Interviewer: The target is a bacterial protein containing the HicB-like antitoxin domain of a toxin-antitoxin system: MKKGLNKLSYTVVFAAAEEGGYTATVPALPGCISEGDTFEQAKKNIAEAIGLYLEVTKPKDRASGLADFVIAPVSVSA

The starting antibody Fv, numbered sequentially along each chain, is: VH: EVQLVESGGGLVQPGGSLRLSCAASGFTISDYFIHWVRKAPGKGLEWVARIKVSSSWTRYADSVKGRFTISADTSKNTAYLQMNSLRAEDTAVYYCSRGPIVNVFTFEYWGQGTLVTVSS VL: DIQMTQSPSSLSASVGDRVTITCRASQDISWNLAWYQEKPGKAPKLLIYSAFILQSGVPSRFSGSRSGTDFTLTISSLQPEDFATYYCQQAFAYPLTFGQGTKVEIK

Folding the sequences together gives this model.
């Protein structure tokens, strides 16, 4: 059994819901999604979901999501 | 063993009220989102409502908003659906469900369902 | 609202057949799709969540895949207990919505 050498970090996208609260998704972890009534609750909930997702999936399922994801600003003239 | 048991269904006239119960065992509901989903005779499945029990954070389908109230009593490990101003289209088997933490919008465990019939 | 369209609405198959059922979402839902099995008089049973993750206790002959907004449930070798109605469900946005179902019948 390998010992962990690094703390894992995942980028989380928080989207404000129309009726309040946030939906949290994890681009690198396909199908990992949660929600919370506040940003802090959504952050806590998605952290828990990430932990379990890593227990029930294999590394190969995660890597494919990372390769296809970019967040960048695009300037336009209006 | 995770179990959910619905009760409180029955025959009621239009405009009437019922309270459904969802008794949970094998887990603590305060840690979870609890959902109600219904299946009308000859029709598909319809999501009705959910609650994040620890914060009493609720959400409803438009078809029931203002008429139904989802709640929970953590001391009894039980969730409830108070249904008021019932209509014929509310006739269905009502299930409560709990989702996996990985994807809180899915329905991992289901009870056996309780039948609500709204008829004159 | 996100609409889920299943095809076919029904099919006939024999024990041992490979069966595929397709579900199309009306908009992008990423990998947020679940598959359920329903038998008469029973509550639905979760088979697959997050499009590809097999629920604990579900036989490995069941699998799920995604191509864009098209999702597929595959039963690699149909067994007698697999004759049932199957539903997909988008697990992305409220209201949470289900496909109309696919009935798998014995040929």
């Amino acid at each position: 059994m390998k010992k962990g050498l690094n703390k894992l970090s995942y980028t989380v996208v928080f989207a404000a819901a129309e009726e309040g609260g946030y939906t949290a998704t994890v681009p690198a972890l396909p199908g990992c999604i949660s929600e919370g009534d506040t940003f802090e609750q959504a952050k806590k909930n998605i952290a828990e979901a990430i932990g379990l997702y890593l227990e029930v999936t294999k590394p190969k399922d995660r890597a494919s999501g990372l390769a296809d994801f970019v967040i960048a600003p695009v300037s336009v003239s209006a | 063993e995770v179990q959910l048991v619905e009760s409180g269904g029955g025959l009621v006239q239009p405009g009437g009220s019922l309270r459904l119960s969802c008794a949970a065992s094998g887990f603590t509901i305060s840690d979870y989102f609890i959902h109600w989903v219904r299946k009308a005779p000859g029709k598909g499945l319809e999501w009705v409502a959910r609650i994040k029990v620890s914060s009493s954070w609720t959400r409803y389908a438009d078809s029931v908003k203002g008429r139904f109230t989802i709640s929970a009593d953590t001391s009894k490990n039980t969730a409830y659906l108070q249904m008021n101003s019932l209509r014929a289209e509310d006739t269905a088997v009502y299930y409560c469900s709990r989702g996996p933490i990985v994807n809180v919008f899915t329905f991992e465990y289901w009870g056996q369902g309780t039948l609500v019939t709204v008829s004159s | 609202d996100i609409q889920m369209t299943q095809s076919p609405s029904s099919l006939s198959a024999s024990v041992g057949d490979r069966v595929t059922i397709t579900c199309r979402a009306s908009q992008d839902i990423s990998w947020n799709l679940a598959w359920y099995q329903e038998k008469p008089g029973k509550a639905p049973k979760l088979l697959i969540y997050s499009a590809f993750i097999l629920q604990s206790g579900v036989p490995s002959r069941f699998s799920g895949s995604r191509s864009g907004t098209d999702f597929t449930l595959t039963i690699s070798s149909l067994q007698p207990e697999d004759f049932a109605t199957y539903y997909c469900q988008q697990a992305f946005a409220y209201p949470l919505t289900f496909g109309q179902g696919t009935k798998v019948e014995i040929k």

Designer: All the structures and binding outcomes here are computed predictions, and none has been measured.

Interviewer: Which direction does binding move with heavy-chain Ser55→Asn?

Designer: Downward, by prediction, so the starting design remains the parent sequence. Ser55 in CDR-H2 only grazes target Asp37, while Asn hydrogen-bonds to it. That looks favorable, so the contacts don't explain the loss.

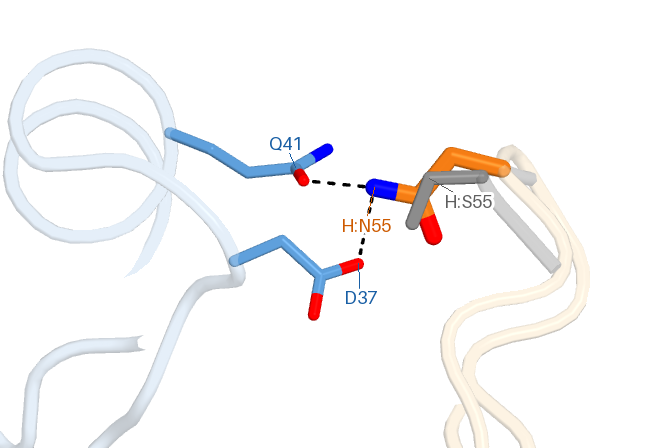
Heavy-chain Ser55→Asn beside target Asp37 and Gln41, with the old side chain gray, the new one orange and target residues blue. In every panel, a dashed line is a polar contact in that particular model; a bond that most other predictions lack is treated as absent in the text.

Interviewer: Suppose heavy-chain Asn103→Glu + light-chain Asn32→Ser were introduced. What would happen to binding?

Designer: It is predicted to weaken sharply. Asn103 in CDR-H3 hydrogen-bonds to the backbone of target Gly31, and both it and Asn32 in CDR-L1 rest against target Ile33. The mutant cannot be placed reliably. Charged Glu lacks Asn's side-chain hydrogen-bond donor and Ser offers less surface, so either could contribute.

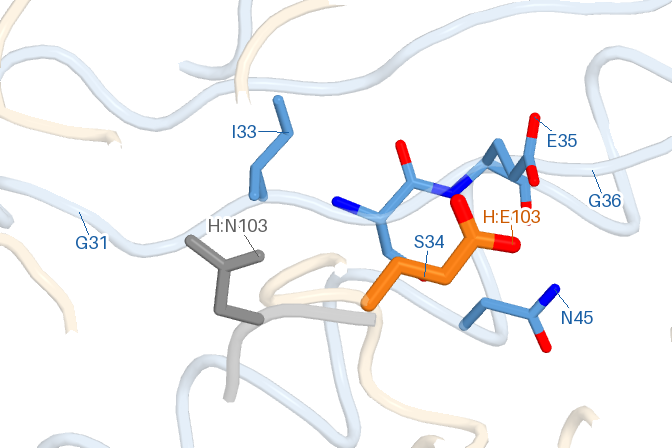
Heavy-chain Asn103→Glu overlaid on the parent's pose, near target Gly31, Ile33 and Glu35.

Interviewer: Could heavy-chain Arg50→Asn weaken the interaction?

Designer: Yes, the predicted loss is large. Arg50 in CDR-H2 forms a salt bridge with target Glu35, and with Asn no convincing complex emerges. A short, neutral amide probably supplies neither the reach nor the charge that this carboxylate needs.

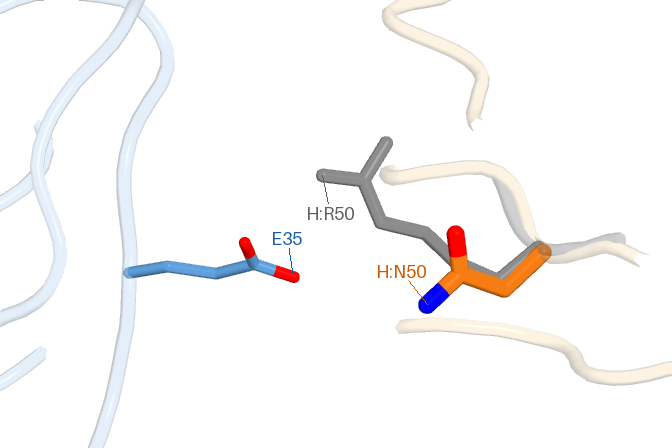
Heavy-chain Arg50→Asn overlaid on the parent's pose, with target Glu35.

Interviewer: Would heavy-chain Phe105→Ser hurt the binder's grip?

Designer: Yes, modelled binding falls steeply. The Phe105 ring in CDR-H3 lies across target Thr23, Ile33 and Glu35, whereas the mutant's placement is uncertain. Small, polar Ser would probably leave this strand surface uncovered.

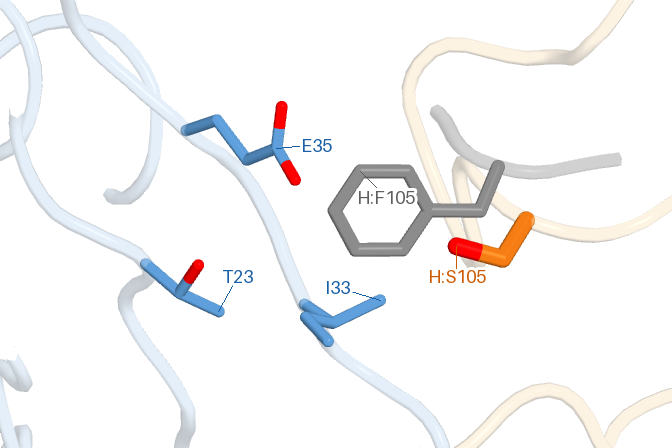
Heavy-chain Phe105→Ser with target Thr23, Ile33 and Glu35.

Interviewer: Gain, loss or no change from heavy-chain Ile101→Met + light-chain Tyr49→Ala?

Designer: A predicted loss. Ile101 in CDR-H3 meets the target helix at Glu48, Ala49 and Leu52, and Met gives up Ala49. Trimming light-chain framework Tyr49 removes a faint contact with target Val56. Farther away, heavy-chain Trp57 shifts from target Glu35 and Gly36 toward Glu19 and Gly20, and heavy-chain Lys65 loses its salt bridge to Glu19. Neither substitution can be singled out.

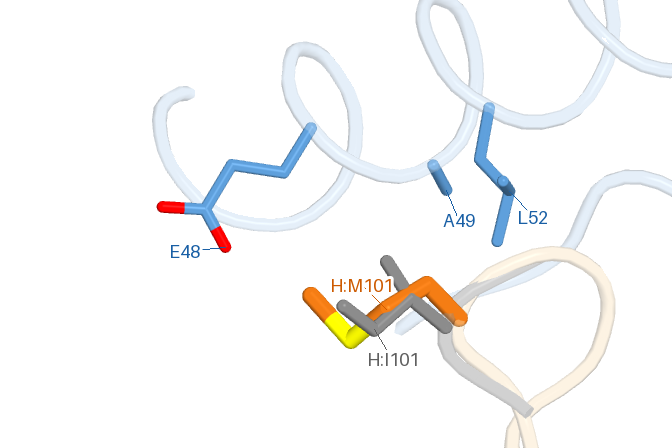
Heavy-chain Ile101→Met with target Glu48, Ala49 and Leu52.

Interviewer: How would you characterise the impact of heavy-chain Ser56→Asp + Ile101→Val on the bound state?

Designer: It is predicted to be stabilised, and this mutant becomes the parent sequence. Val keeps Ile's contacts with target Glu48, Ala49 and Leu52 despite being smaller. Position 56 in CDR-H2 has no lasting target contact as Ser or Asp. The contacts reveal neither why the pair helps nor which substitution matters.

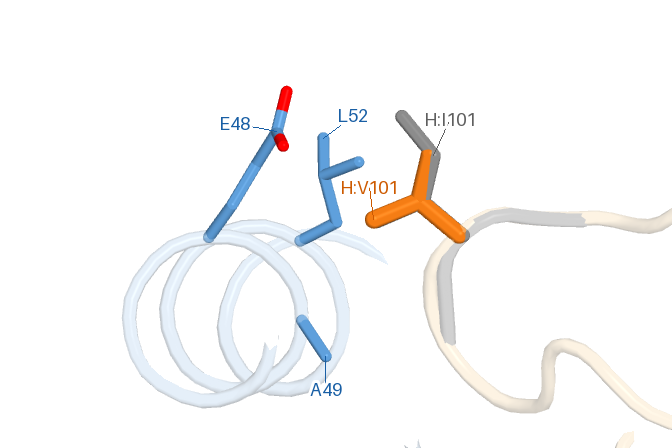
Heavy-chain Ile101→Val with target Glu48, Ala49 and Leu52.

Interviewer: Which direction does binding move with light-chain Ile53→Thr?

Designer: Far downward, in the prediction. Ile53 in CDR-L2 nestles against target Tyr53 and Thr57, and the mutant has no dependable binding arrangement. Thr keeps the branched shape but is smaller and more polar, which suggests that this patch needs hydrophobic bulk.

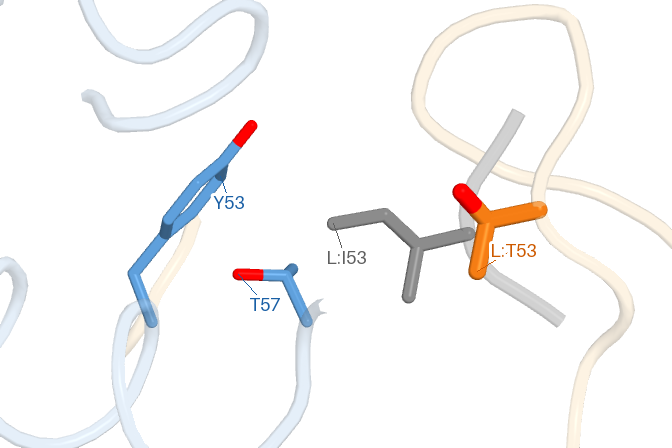
Light-chain Ile53→Thr with target Tyr53 and Thr57.

Interviewer: Suppose heavy-chain Arg50→Gln + light-chain Tyr49→Phe were introduced. What would happen?

Designer: Binding is expected to weaken greatly, and the complex becomes uncertain. Gln cannot reproduce Arg50's salt bridge to target Glu35, while Phe removes a hydroxyl from a residue that only skims target Val56. Given heavy-chain Arg50→Asn, lost charge is the likelier cause, though this pair doesn't isolate it.

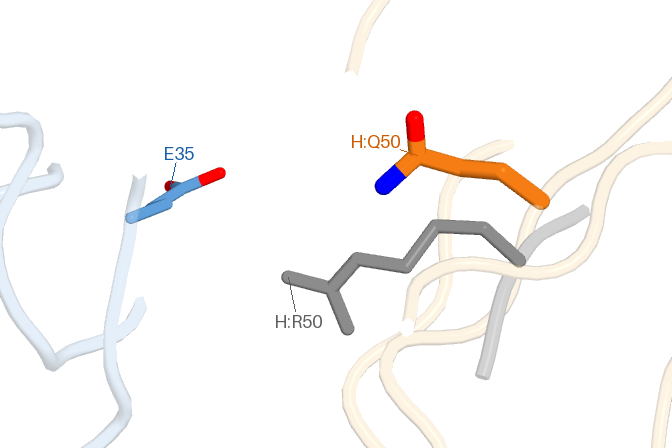
Heavy-chain Arg50→Gln with target Glu35.

Interviewer: Could heavy-chain Val101→Ser weaken the interaction?

Designer: Unlikely; predicted binding stays similar, and the parent sequence keeps Val. Val sits snugly against target Glu48, Ala49 and Leu52, while Ser merely brushes these and Ile33. Heavy-chain Phe105 also loses its contact with target Thr23. Close packing at position 101 therefore seems dispensable.

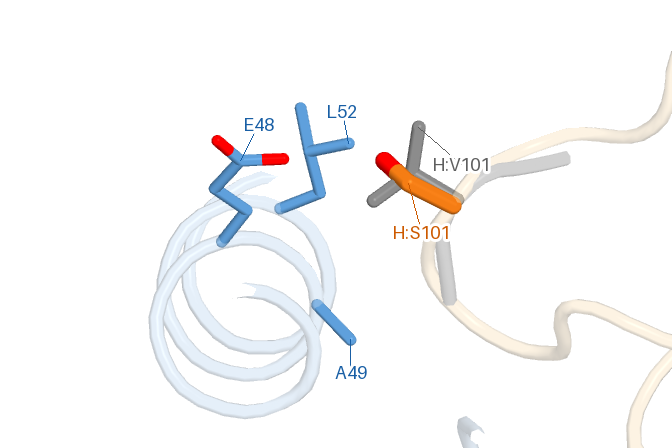
Heavy-chain Val101→Ser with target Glu48, Ala49 and Leu52.

Interviewer: Would light-chain Ile53→Ala hurt the binder's grip?

Designer: Yes, severely, according to the prediction, which yields no trustworthy placement. Ala removes most of the side chain that meets target Tyr53 and Thr57. Since it adds no polarity, lost hydrophobic volume is an explanation that fits both Ala and Thr.

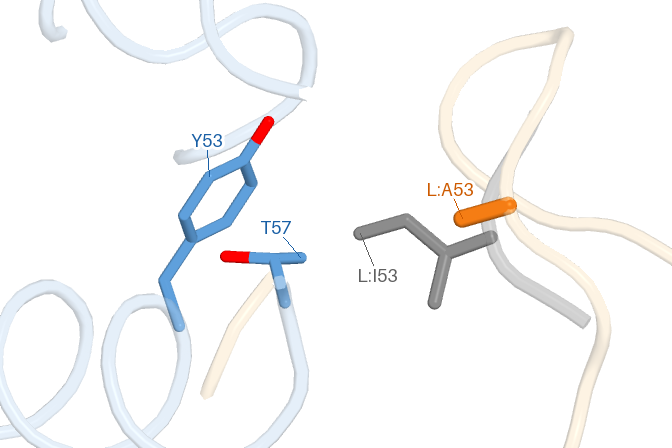
Light-chain Ile53→Ala with target Tyr53 and Thr57.

Interviewer: Gain, loss or no change from light-chain Ala91→Leu?

Designer: A large predicted loss. Ala91 in CDR-L3 makes only glancing contact with target Ile33, yet Leu leaves the binding geometry unresolved. The larger side chain may crowd neighboring binder loops, so slight target contact need not mean spare room.

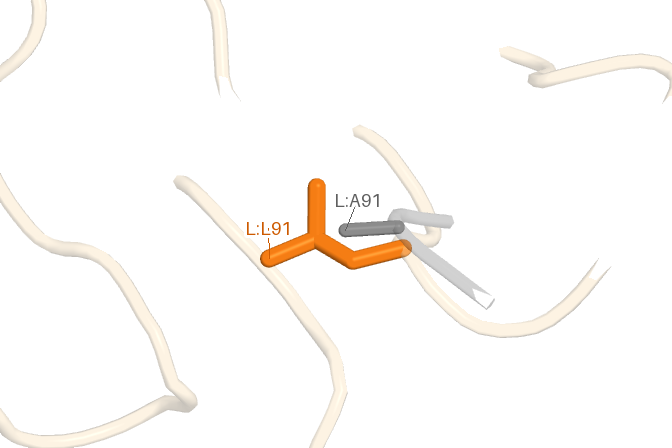
Light-chain Ala91→Leu, with no target residue close enough to be drawn.

Interviewer: How would you characterise the impact of heavy-chain Phe105→Ile on the bound state?

Designer: It is predicted to be strongly destabilised. Phe covers target Thr23, Ile33 and Glu35, but Ile gives no reliable complex. Hydrophobicity alone appears insufficient here, and the ring's breadth and flatness probably matter.

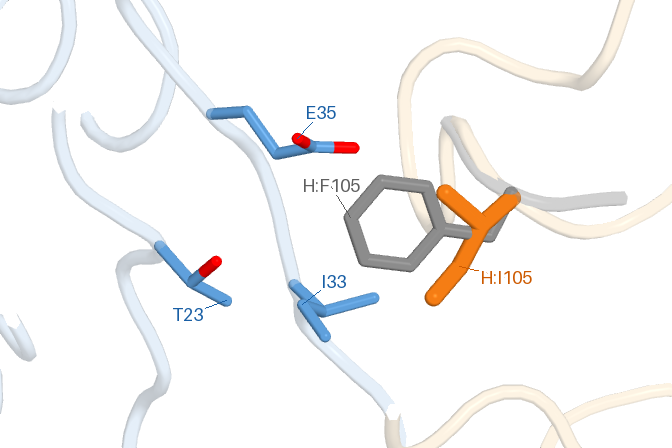
Heavy-chain Phe105→Ile with target Thr23, Ile33 and Glu35.

Interviewer: Which direction does binding move with heavy-chain Pro100→Leu?

Designer: Strongly upward, by prediction, so Leu100 joins Asp56 and Val101 in the parent sequence. Neither Pro nor Leu at this CDR-H3 position touches the target consistently. Heavy-chain Ser55 even loses a hydrogen bond to target Asp37, while heavy-chain Val101 and light-chain Asn32 ease away from target Ala49 and Ile33, respectively. The contacts don't explain the gain, though removing proline's backbone constraint may let the loop settle more comfortably.

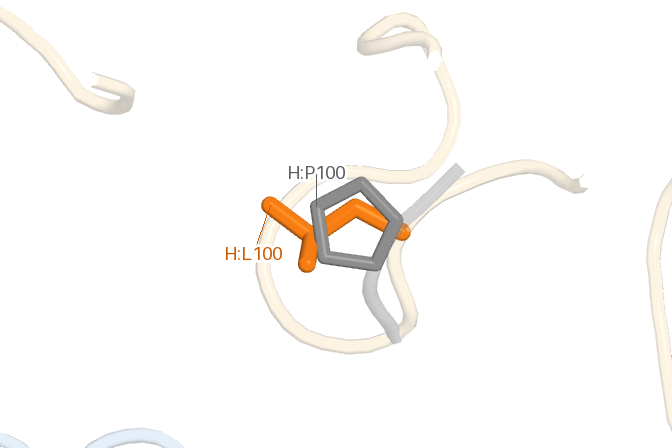
Heavy-chain Pro100→Leu, with no target residue near enough to be shown.

Interviewer: Suppose heavy-chain Arg50→Asn + light-chain Asn32→Arg were introduced. What would happen?

Designer: Computed binding drops sharply, with no credible bound arrangement. Asn removes the charge paired with target Glu35, while Arg adds bulk where Asn32 lightly touches target Gly31, Cys32 and Ile33. Arg50→Asn alone is very damaging in the starting design, so the new Arg offers no evident rescue, and its own effect is unknown.

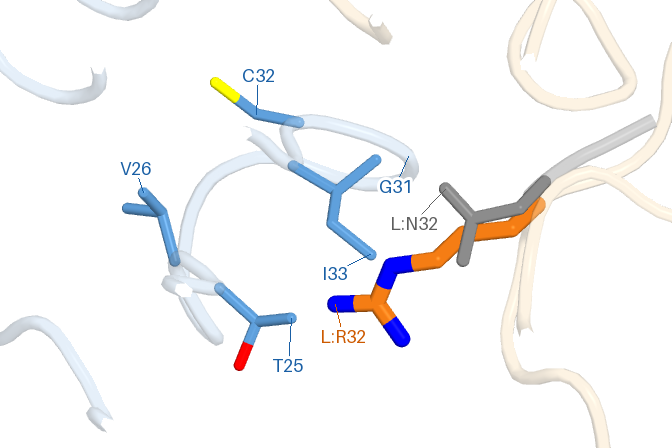
Light-chain Asn32→Arg near target Gly31, Cys32 and Ile33.

Interviewer: Could heavy-chain Phe33→Asn weaken the interaction?

Designer: Yes, it is predicted to. Phe33 in CDR-H1 presses against target Glu35, and Asn hydrogen-bonds to it instead. Heavy-chain Val101 and Val104 also gain contacts with target Ala49 and Glu35, respectively. The ring's packing seems worth more than these additions, perhaps because a new hydrogen bond must replace bonds to water.

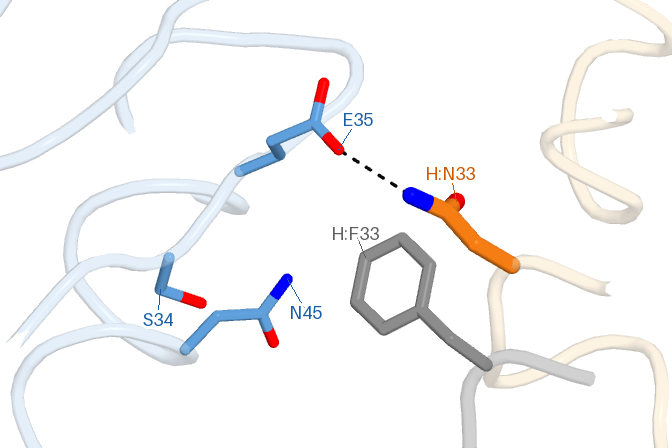
Heavy-chain Phe33→Asn with target Ser34, Glu35 and Asn45.

Interviewer: Would heavy-chain Arg59→Glu + light-chain Ile53→Phe hurt the binder's grip?

Designer: Yes, modelled binding weakens. Arg59 in CDR-H2 forms a salt bridge with target Glu19, whereas Glu puts a like charge beside it. Phe53 retains Ile's contacts with target Tyr53 and Thr57, although light-chain Phe52 loses target Asp61 and heavy-chain Trp57 loses target Gly21. Repulsion is a plausible cause, but the two effects can't be separated.

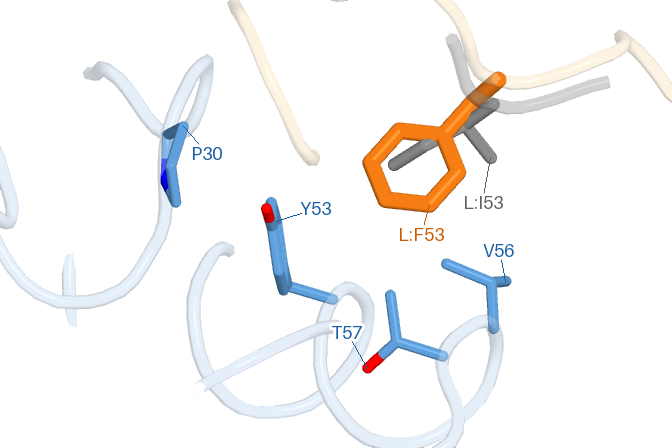
Light-chain Ile53→Phe with target Pro30, Tyr53, Val56 and Thr57.

Interviewer: Gain, loss or no change from heavy-chain Asn103→Asp + light-chain Tyr94→Met?

Designer: A computed loss. Asp stays against target Ile33 but lacks Asn's hydrogen bond to the Gly31 backbone. Light-chain Ser50 also loses its bond to that backbone, while light-chain Asn32 gains one. In CDR-L3, Tyr94 leans on target Glu35 and hydrogen-bonds to it, whereas Met hardly reaches it. Disruption at either site could account for the result.

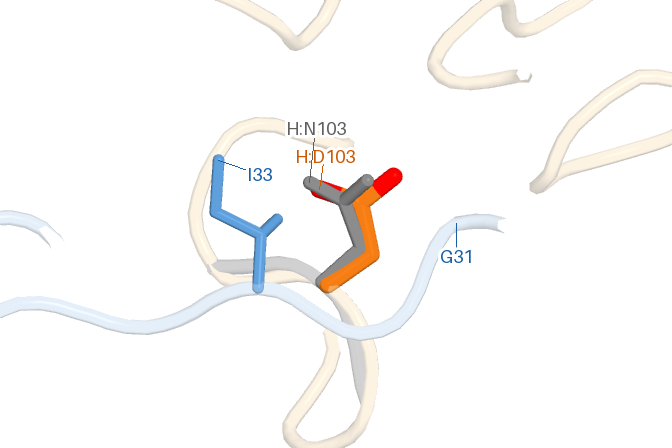
Heavy-chain Asn103→Asp with target Gly31 and Ile33.

Interviewer: How would you characterise the impact of heavy-chain Phe33→Tyr + Phe105→Val on the bound state?

Designer: It is greatly destabilised in the prediction. Tyr keeps the ring contact with target Glu35 and adds a hydrogen bond to its backbone, but Val loses target Thr23 and Ile33 and scarcely meets Glu35. Heavy-chain Asn103 and Val104 lose their hydrogen bonds to the target backbone. New contacts from heavy-chain Ser55 to target Asp37 and Val104 to target Glu35 don't compensate. The other Phe105 mutants point toward Val as the cause, leaving Tyr's own effect open.

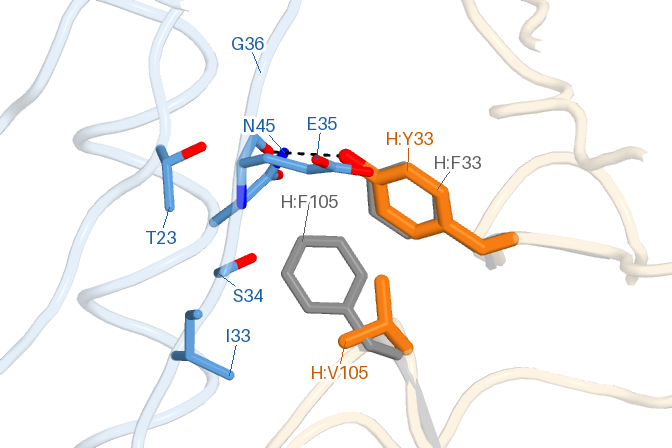
Heavy-chain Phe33→Tyr + Phe105→Val near target Thr23, Ile33 and Glu35.

Interviewer: Which design comes out best overall?

Designer: The one carrying heavy-chain Ser56→Asp + Pro100→Leu + Ile101→Val. It is predicted to bind far better than the starting design, with a confidently modelled interface.

Its sequence is: VH: EVQLVESGGGLVQPGGSLRLSCAASGFTISDYFIHWVRKAPGKGLEWVARIKVSSDWTRYADSVKGRFTISADTSKNTAYLQMNSLRAEDTAVYYCSRGLVVNVFTFEYWGQGTLVTVSS VL: DIQMTQSPSSLSASVGDRVTITCRASQDISWNLAWYQEKPGKAPKLLIYSAFILQSGVPSRFSGSRSGTDFTLTISSLQPEDFATYYCQQAFAYPLTFGQGTKVEIK

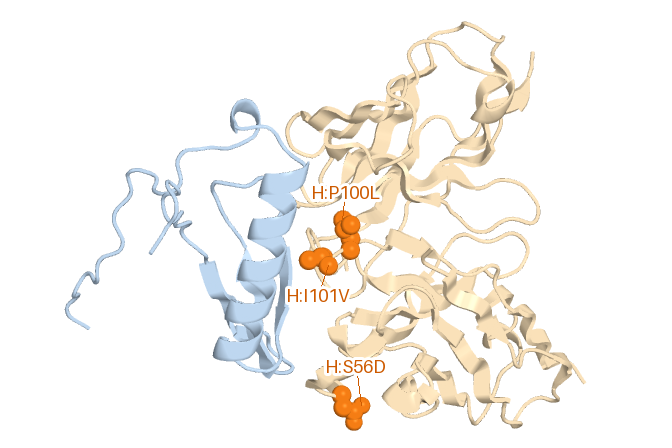
The whole final complex, with the target pale blue, the binder pale orange and side chains that differ from the start as orange spheres.

Interviewer: What does this target want from a binder?

Designer: The predictions favor surrounding target Glu35 with a positive charge from heavy-chain Arg50 and aromatic rings from heavy-chain Phe33 and Phe105, probably helped by light-chain Tyr94. On the same target strand, Ile33 makes backbone hydrogen bonds with heavy-chain Val102 and Val104. Target Tyr53 and Thr57 favor a substantial hydrophobic side chain at light-chain position 53. Paired substitutions suggest, less firmly, keeping heavy-chain Asn103 for target Gly31 and heavy-chain Arg59 for target Glu19.

The predicted gains lie beside these anchors, with Leu at heavy-chain position 100 and with Asp56 and Val101 together, although position 101 also tolerates Ser. The predictions argue against neutralising heavy-chain Arg50, shrinking heavy-chain Phe105 or light-chain Ile53, enlarging light-chain Ala91 to Leu, or trading the heavy-chain Phe33 ring for a hydrogen bond.